# Fitting a nanobody to the strands and loops of a firefly S1 domain

A surface that mixes greasy side chains with exposed backbone and charged groups poses an awkward chemical problem: a binder must cover the nonpolar parts while compensating the polar ones for the water they lose. This site, on an S1 motif domain-containing protein from Photinus pyralis, presented that mixture to a 115-residue nanobody. Every structure and outcome here was computed, and none rests on a binding measurement.

Target sequence: MDFNRILNKINAAGIGKERKLLKVHEMEVGKVYEIEKFKSIFNAYGRGIVCELTDHVAFFLPQRMAREINDETITQFNKLKMGVVLKQDIIDEGLPQIQLVPIETND

Starting nanobody: QVQLQESGGGLVQAGGSLRLSCAASGSLDSGVITTWYRQAPGKQREWVATMANVRFKLYASSVEGRFTLSRDNAKNTVYLQMNSLKPEDTAVYYCNLQERGRDYWGQGTQVTVSS

Predicted structure:
């Protein structure tokens, strides 16, 4: 049994409770999914961005969006109330139209 | 407990205009997200427009340029201004409000566009 593989698995789990993944094809068109927190991650395919949604759900931003959002921008986004919305299904119109939106807050 | 009342539907000739209202009875926070859907007989419910906030509005491509969202915070009311109406816009229109992770739905208002 590879000690390093076990340790890496434990450390990944220890960061927090595992969230259920929301996939684009599971999103309701036009519905705003509130984002509690943006996180950058690094994996074998490079840098990615995870949106932690409500109800212990996570959504991975498409790489084409993640490339445009550096860590400074993530810090600013985490100071705001933000959401993510699917405008168009991925099947009939090419790539899915996913947008980040600011949510109205108290004055 | 929030309850919603849609109004402003009716019969209109093609090219005409209607303004739908979605009025909330109860206290709402300023973070309310409003979404309009429509459903024609025998069809699936179709997304029309979403107001994430007063400065950020999204429209389905079929209505963009013709429909406009606005909000009157003093009246707890969101409006859908529908211009240049087409027979294809005929449907029951439903208002949805999202507030603090909760969804509220109205009963719908009928819009009928004659040619």
């Amino acid at each position: 049994m590879d000690f390093n593989r076990i340790l890496n698995k434990i450390n990944a789990a220890g960061i927090g409770k595992e969230r259920k993944l929301l996939k684009v094809h599971e999103m309701e068109v036009g519905k705003v999914y509130e984002i509690e927190k943006f996180k950058s991650i690094f994996n074998a395919y490079g840098r990615g961005i995870v949106c932690e949604l409500t109800d212990h759900v996570a959504f991975f931003l498409p790489q084409r969006m993640a490339r445009e959002i550096n860590d400074e921008t993530i810090t600013q986004f985490n100071k705001l109330k933000m959401g993510v919305v699917l405008k168009q299904d991925i099947i009939d119109e090419g790539l899915p139209q996913i947008q980040l939106v600011p949510i109205e807050t108290n004055d | 407990q929030v309850q919603l009342q849609e109004s402003g539907g009716g019969l209109v000739q093609a090219g005409g205009s209607l303004r739908l209202s979605c009025a909330a009875s109860g206290s709402l926070d300023s973070g309310v997200i409003t979404t309009w859907y429509r459903q024609a007989p025998g069809k699936q419910r179709e997304w029309v427009a979403t107001m994430a906030n007063v400065r950020f509005k999204l429209y389905a491509s079929s209505v963009e340029g013709r429909f406009t969202l606005s909000r009157d915070n003093a009246k707890n009311t969101v409006y859908l201004q529908m211009n240049s109406l087409k027979p294809e816009d005929t449907a029951v229109y439903y208002c949805n409000l999202q507030e603090r992770g909760r969804d509220y739905w109205g009963q719908g208002t009928q819009v009928t566009v004659s040619s």

Numbering runs sequentially along each chain, with no antibody scheme. Each round changed the template, meaning the best nanobody so far, and was judged against it.

## Round 1: Thr50 to Trp

Thr50, in CDR2, hydrogen-bonded to the backbone of the target's Gly30. With Trp there, predicted affinity fell sharply. No reliable binding pose emerged, probably because the bulky indole could neither fit the space nor replace the hydroxyl.

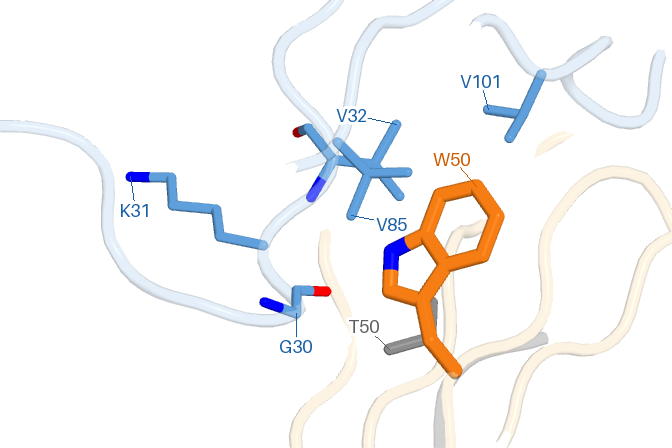
Thr50 to Trp, overlaid on the template's pose near target Gly30, Val32 and Val101, with the old side chain gray, the new one orange and target residues blue. The close-ups each come from a single predicted structure, whose polar contacts are dashed; the text goes by what most predictions agree on, which may be fewer bonds.

## Round 2: Phe56 to Asn, Gln98 to Arg

Phe56, in CDR2, rested on the target's Val101 and Pro102, while Gln98, in CDR3, hydrogen-bonded to the backbone of target Val32. The variant was expected to be a weaker binder. Its placement was uncertain; losing nonpolar cover was a plausible cause, but the two changes could not be separated.

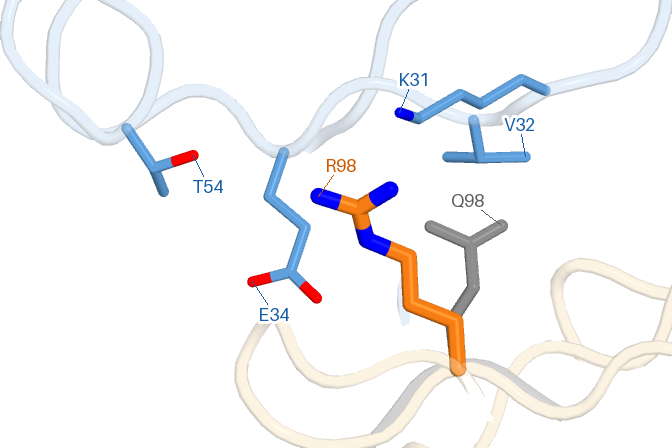
Gln98 to Arg beside target Lys31, Val32 and Glu34.

## Round 3: Asn53 to Tyr

Asn53 of CDR2 made a hydrogen bond to the backbone of target Pro102. Tyr was expected to reduce affinity greatly. The model could not settle on a pose, suggesting that a large ring crowded this stretch of the target.

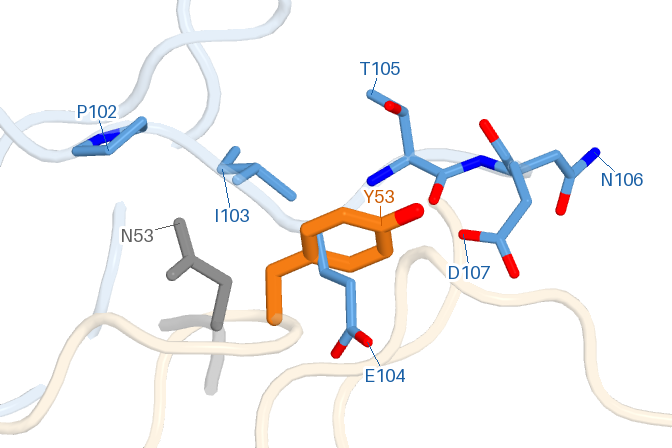
Asn53 to Tyr, overlaid on the template's pose along target Pro102 to Asp107.

## Round 4: Tyr59 to Trp

Tyr59, in CDR2, only grazed the target's Lys87. Predicted affinity stayed about level, and the template was kept. Trp made equally little contact, as expected at the fringe of an interface.

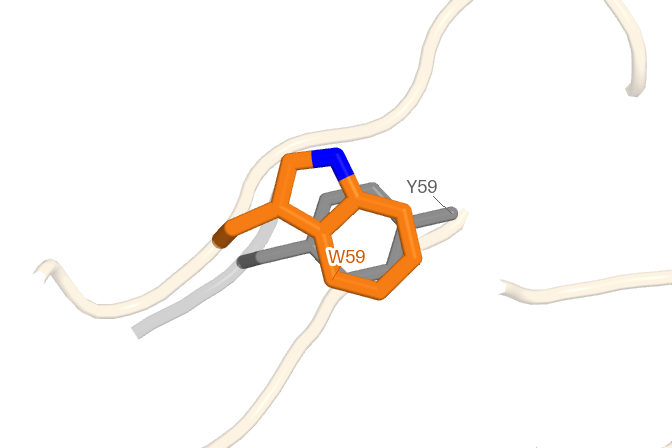
Tyr59 to Trp, with no target residue near enough to draw.

## Round 5: Phe56 to Ile

This change replaced the ring lying on target Val101 and Pro102 with a branched hydrocarbon. Predicted affinity was lower. Ile still touched both residues, and the binder's Ser30 gained contact with target Asn106, so lost contacts did not explain the result. A flat ring may simply have fitted better.

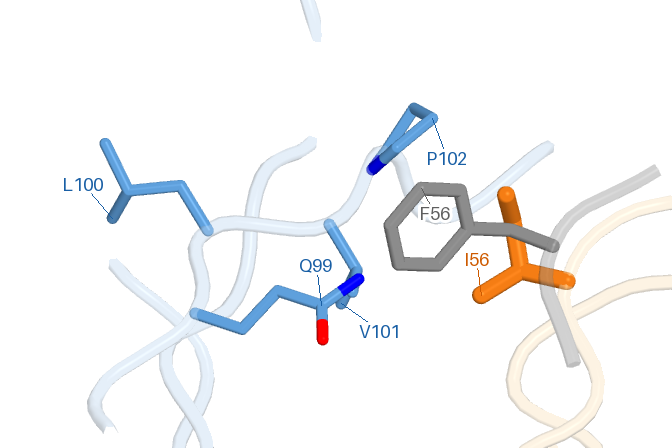
Phe56 to Ile against target Val101 and Pro102.

## Round 6: Phe56 to Gly

Gly removed the side chain over target Val101 and Pro102 altogether. The result was expected to be a weaker binder. No dependable pose was found, consistent with that nonpolar patch needing cover.

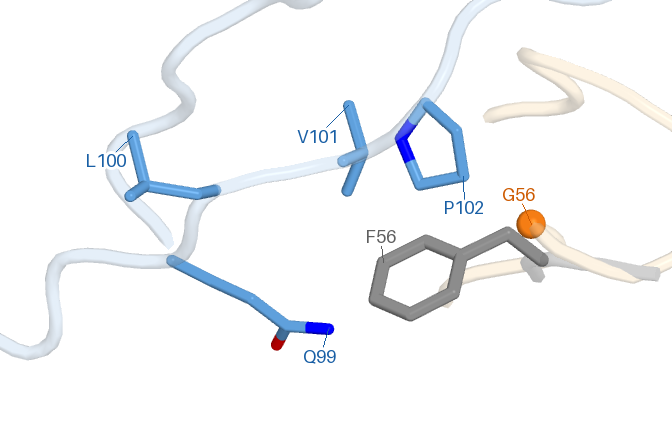
Phe56 to Gly beside target Gln99 to Pro102.

## Round 7: Thr35 to Arg

Thr35, in CDR1, scarcely reached the target's Gly30. Arg was expected to enhance affinity, and this variant became the template. The longer side chain formed a salt bridge with target Glu28 and lay against target Lys31. The binder's Ser30 and Gln98 also gained packing on target Asn106 and Val32, respectively. Reach and complementary charge probably made an idle position useful.

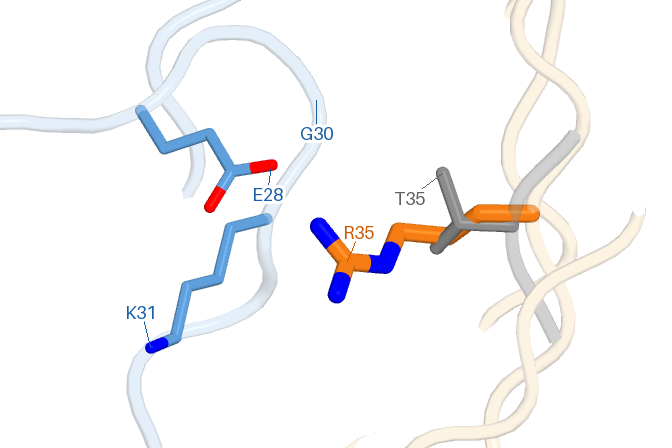
Thr35 to Arg among target Glu28, Gly30 and Lys31.

## Round 8: Gly31 to Glu

Gly31 of CDR1 shared a backbone-to-backbone hydrogen bond with target Glu104. Predicted affinity hardly moved, so the template stood. The new Glu packed on the target's Glu104 and Thr105 and formed a salt bridge with its Lys81, but also approached its Glu34. Repulsion and loss of the backbone bond may have offset the gains.

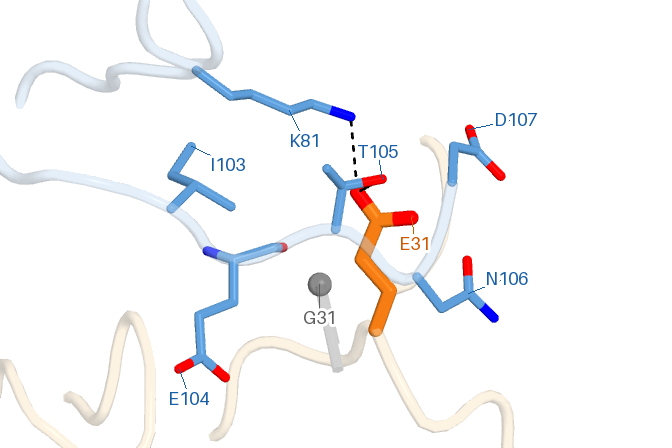
Gly31 to Glu near target Lys81, Glu104 and Thr105.

## Round 9: Ser30 to Ala, Gly31 to Val, Thr50 to Ser, Leu58 to Asn

In CDR1, Ser30 hydrogen-bonded to the backbone of target Thr105 and Asn106, and Gly31 to that of Glu104. In CDR2, Thr50 bonded to target Gly30 and Leu58 packed on target Val85. Together the changes were expected to give a much weaker binder. No credible pose remained, and with several contacts disturbed at once, no single change could be blamed.

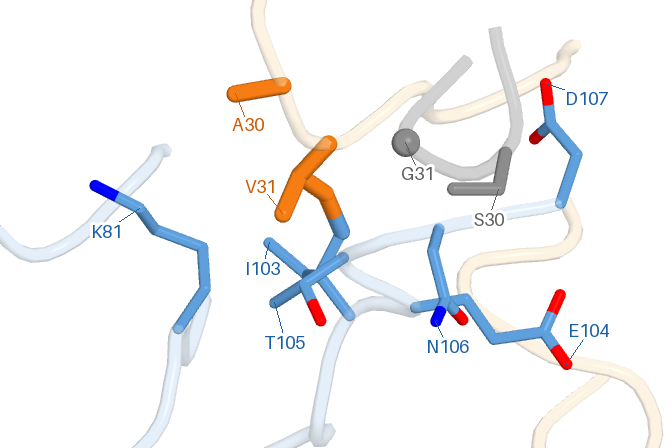
Gly31 to Val and Ser30 to Ala near target Ile103 to Asp107.

## Round 10: Asp29 to Gln, Gly31 to Arg, Phe56 to Met, Gln98 to Tyr

Asp29, in CDR1, hydrogen-bonded to target Asn106. The other positions held the target's Glu104 backbone, its Val101–Pro102 patch and its Val32, respectively. Predicted affinity fell steeply. The complex could not be modelled with confidence, perhaps because all three CDRs had been altered at contact points.

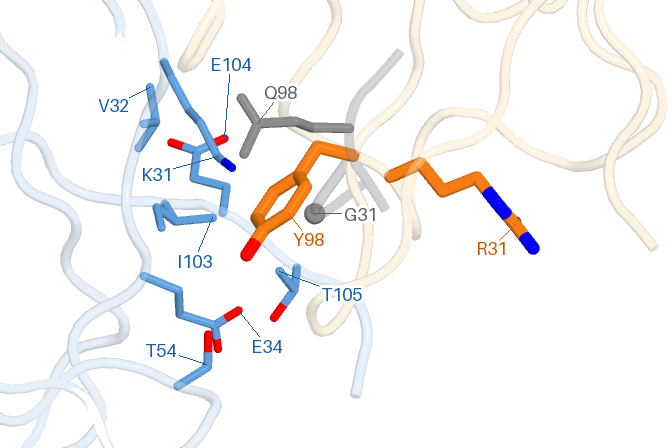
Gln98 to Tyr and Gly31 to Arg, with target Val32, Glu34 and Glu104.

## Round 11: Asp29 to Gly, Arg35 to Thr, Phe56 to Tyr, Gln98 to Arg

Asp29 bonded to target Asn106, Arg35 paired with target Glu28, Phe56 covered target Val101 and Pro102, and Gln98 held target Val32. The combination's predicted affinity was far lower.

Tyr56 preserved the packing, but Gly29 and Thr35 made little contact, and the framework's Tyr37 lost its hydrogen bonds to target Glu28 and Val29. Arg98 kept the backbone bond and paired with target Glu34, though close to the like charge of target Lys31. Given round 7, the weakened grip around Glu28 probably contributed.

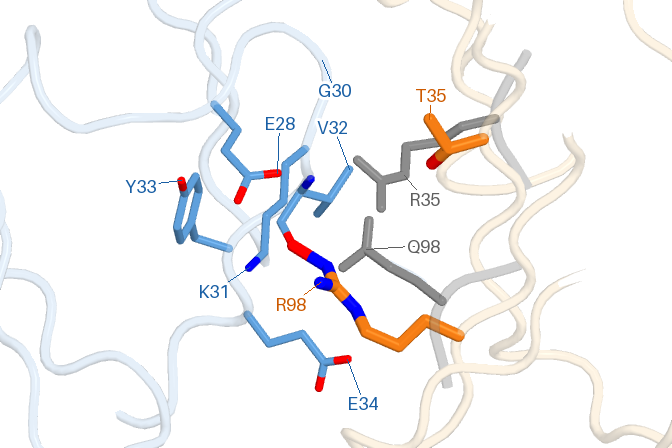
Gln98 to Arg and Arg35 to Thr, with target Glu28, Lys31, Val32 and Glu34.

## Round 12: Asp29 to Phe

Here Asp29, the hydrogen-bond partner of target Asn106, was changed alone. Predicted affinity was essentially unchanged, and the template stayed. Phe found no lasting contact, implying that the original bond had been worth little.

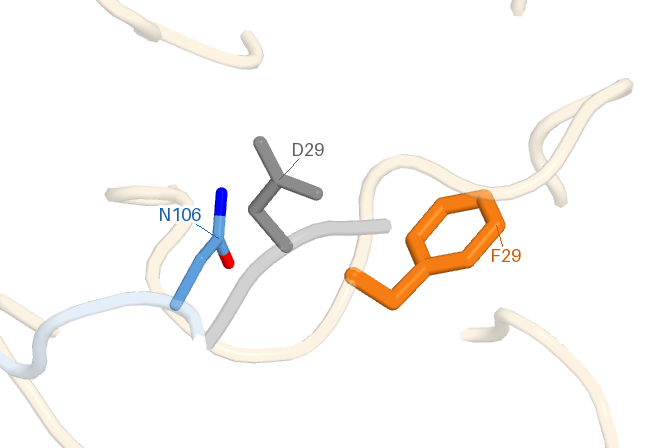
Asp29 to Phe near target Asn106.

## Round 13: Ser30 to Glu, Gly31 to Asp, Leu58 to Ile, Arg100 to Lys

Ser30 and Gly31 bonded to the target's Glu104–Asn106 backbone, Leu58 touched target Val85, and Arg100 of CDR3 brushed target Glu34. The variant was expected to bind about as well as the template and was not adopted.

Glu30 and Lys100 made no steady contact, while Ile58 stayed on Val85. Asp31 paired with target Lys81 but sat against the negative Glu104. The binder's Asn53 shifted its packing from Glu104 to target Ile103, also bonding to that backbone, and its Arg55 reached target Thr105. Gains and losses apparently cancelled.

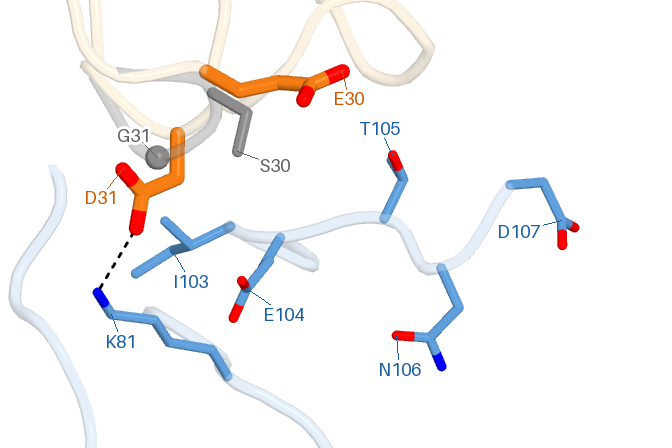
Gly31 to Asp and Ser30 to Glu near target Lys81, Glu104 and Asn106.

## Round 14: Ser30 to Asp, Asn53 to Ser

Ser30 bonded to the backbone of target Thr105 and Asn106; Asn53 bonded to that of target Pro102 and packed on Glu104. Predicted affinity held roughly steady, leaving the template in place. Asp30 made a backbone hydrogen bond to Asn106 but brought negative charge near Glu104. Ser53 kept only the packing, which suggested that Tyr's trouble in round 3 had been bulk more than a lost bond.

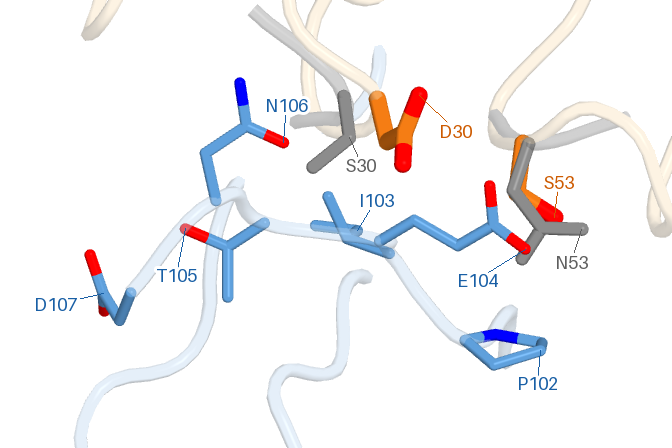
Ser30 to Asp and Asn53 to Ser along target Pro102 to Asp107.

## Round 15: Ile33 to Leu, Arg35 to Phe, Phe56 to Lys, Tyr59 to Thr

Ile33 of CDR1 packed on target Val32 and Ile103, Arg35 paired with target Glu28, Phe56 covered target Val101 and Pro102, and Tyr59 skimmed target Lys87. These changes were expected to reduce affinity severely. No trustworthy pose resulted. Removing a salt bridge and putting charge on a nonpolar patch were both plausible causes, though neither was isolated.

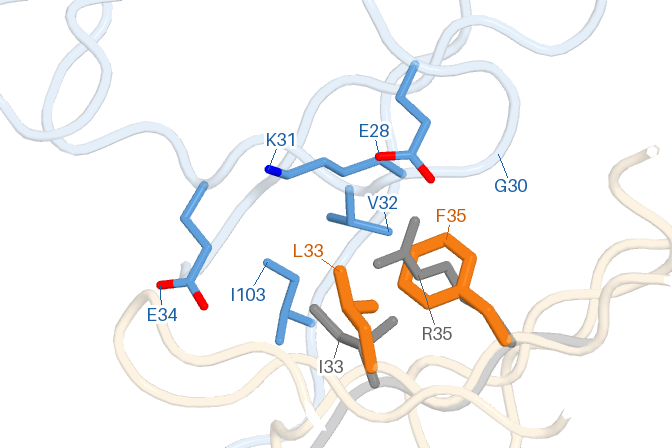
Ile33 to Leu and Arg35 to Phe, overlaid on the template's pose near target Glu28, Val32 and Ile103.

## Round 16: Gly31 to Ile, Ala52 to Pro

Gly31 bonded to the backbone of target Glu104, and Ala52, in CDR2, touched target Val101. Predicted affinity rose, and both changes entered the template.

Ile31 had no steady contact in this model. Pro52 kept Val101 and made a backbone-to-backbone hydrogen bond with Glu104, on which the binder's Val54 now packed. Ser30 lost its packing on target Asn106, and Asn53 its bond to target Pro102. Proline may have stiffened CDR2 in a useful shape, but the gain belonged to the pair.

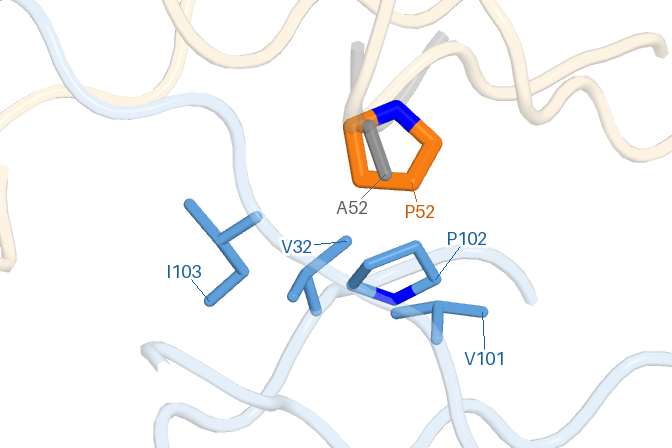
Ala52 to Pro beside target Val32, Val101, Pro102 and Ile103.

## Round 17: Val54 to Arg, Phe56 to Tyr, Lys57 to Ile, Arg100 to Gly

In CDR2, Val54 packed on target Glu104 and bonded to it through the backbone, Phe56 lay on target Gln99, Val101 and Pro102, and Lys57 had no steady partner. Arg100 sat near the like charge of target Lys81. The variant was expected to be a stronger binder and became the template.

Arg54 kept Val's contacts and added a salt bridge to Glu104. Tyr56 still covered Val101 and Pro102 and now hydrogen-bonded to Gln99. Neither Ile57 nor Gly100 engaged the target, but the repulsion from Lys81 was gone. Any of these effects could have helped; Tyr56 had also appeared in round 11's much poorer variant.

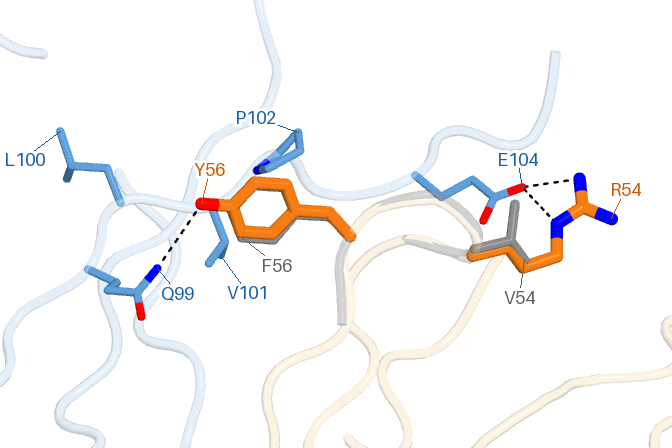
Phe56 to Tyr and Val54 to Arg, with target Gln99, Val101, Pro102 and Glu104.

## Round 18: Thr50 to Val

Val matched Thr's shape but lacked the hydroxyl that bonded to the backbone of target Gly30. Predicted affinity fell, and Thr was retained. Val only brushed target Gly30 and Val32, and the binder's Tyr56 lost its bond to target Gln99. With size nearly constant, the missing hydroxyl was the likeliest cause.

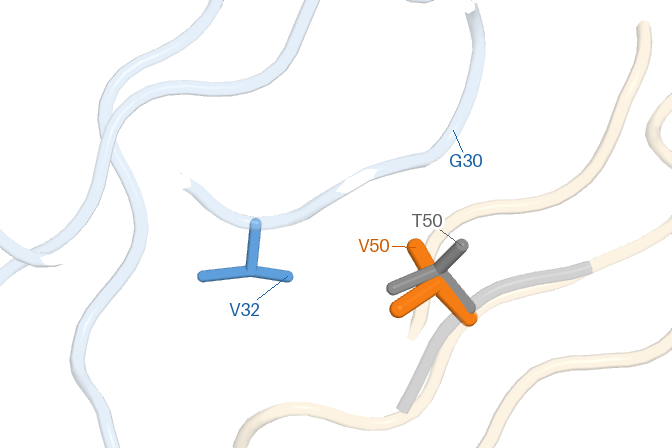
Thr50 to Val beside target Gly30 and Val32.

## The resulting design

The best design came from round 17 and carried Gly31 to Ile, Thr35 to Arg, Ala52 to Pro, Val54 to Arg, Phe56 to Tyr, Lys57 to Ile and Arg100 to Gly. Its predicted affinity was far higher than the starting nanobody's, with a confidently modelled interface in which Ile31 now reached target Thr105 and Asn106.

Final sequence: QVQLQESGGGLVQAGGSLRLSCAASGSLDSIVITRWYRQAPGKQREWVATMPNRRYILYASSVEGRFTLSRDNAKNTVYLQMNSLKPEDTAVYYCNLQEGGRDYWGQGTQVTVSS

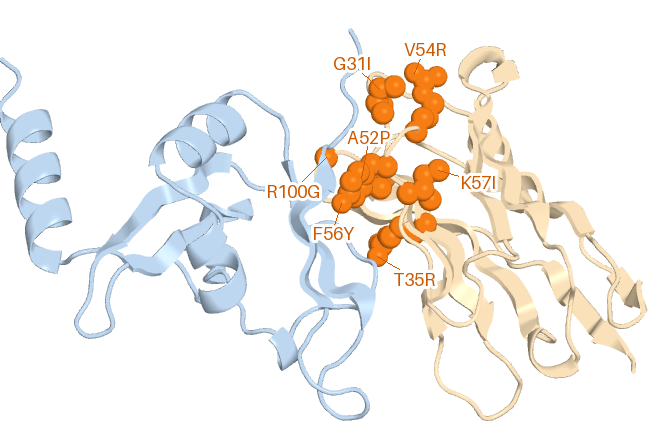
The whole final complex, with the target pale blue, the binder pale orange and side chains that differ from the start as orange spheres.

## What this target wants

The predictions favored positive partners for the target's Glu28 and Glu104. Arg35 served the first, alongside Tyr37, and was the only improvement isolated to one change. Arg54 and the framework's Arg71 served the second.

Between those charges, the models favored an aromatic ring at binder position 56 over target Val101 and Pro102, and the small hydroxyl-bearing Thr50 against the backbone of target Gly30. Pro52 suited the target's Val101 and Glu104 backbone, although it was tested only with Ile31. Nonpolar Ile33, Trp47 and Leu58 supplied further packing, and Gln98 held the backbone of target Val32.

The predictions argued against large rings at binder positions 50 and 53, losing the hydroxyl at 50, and giving up the ring at 56. Acidic residues at 30 and 31 brought no net gain near the target's own acids, and bigger side chains at the peripheral positions 29 and 59 added nothing.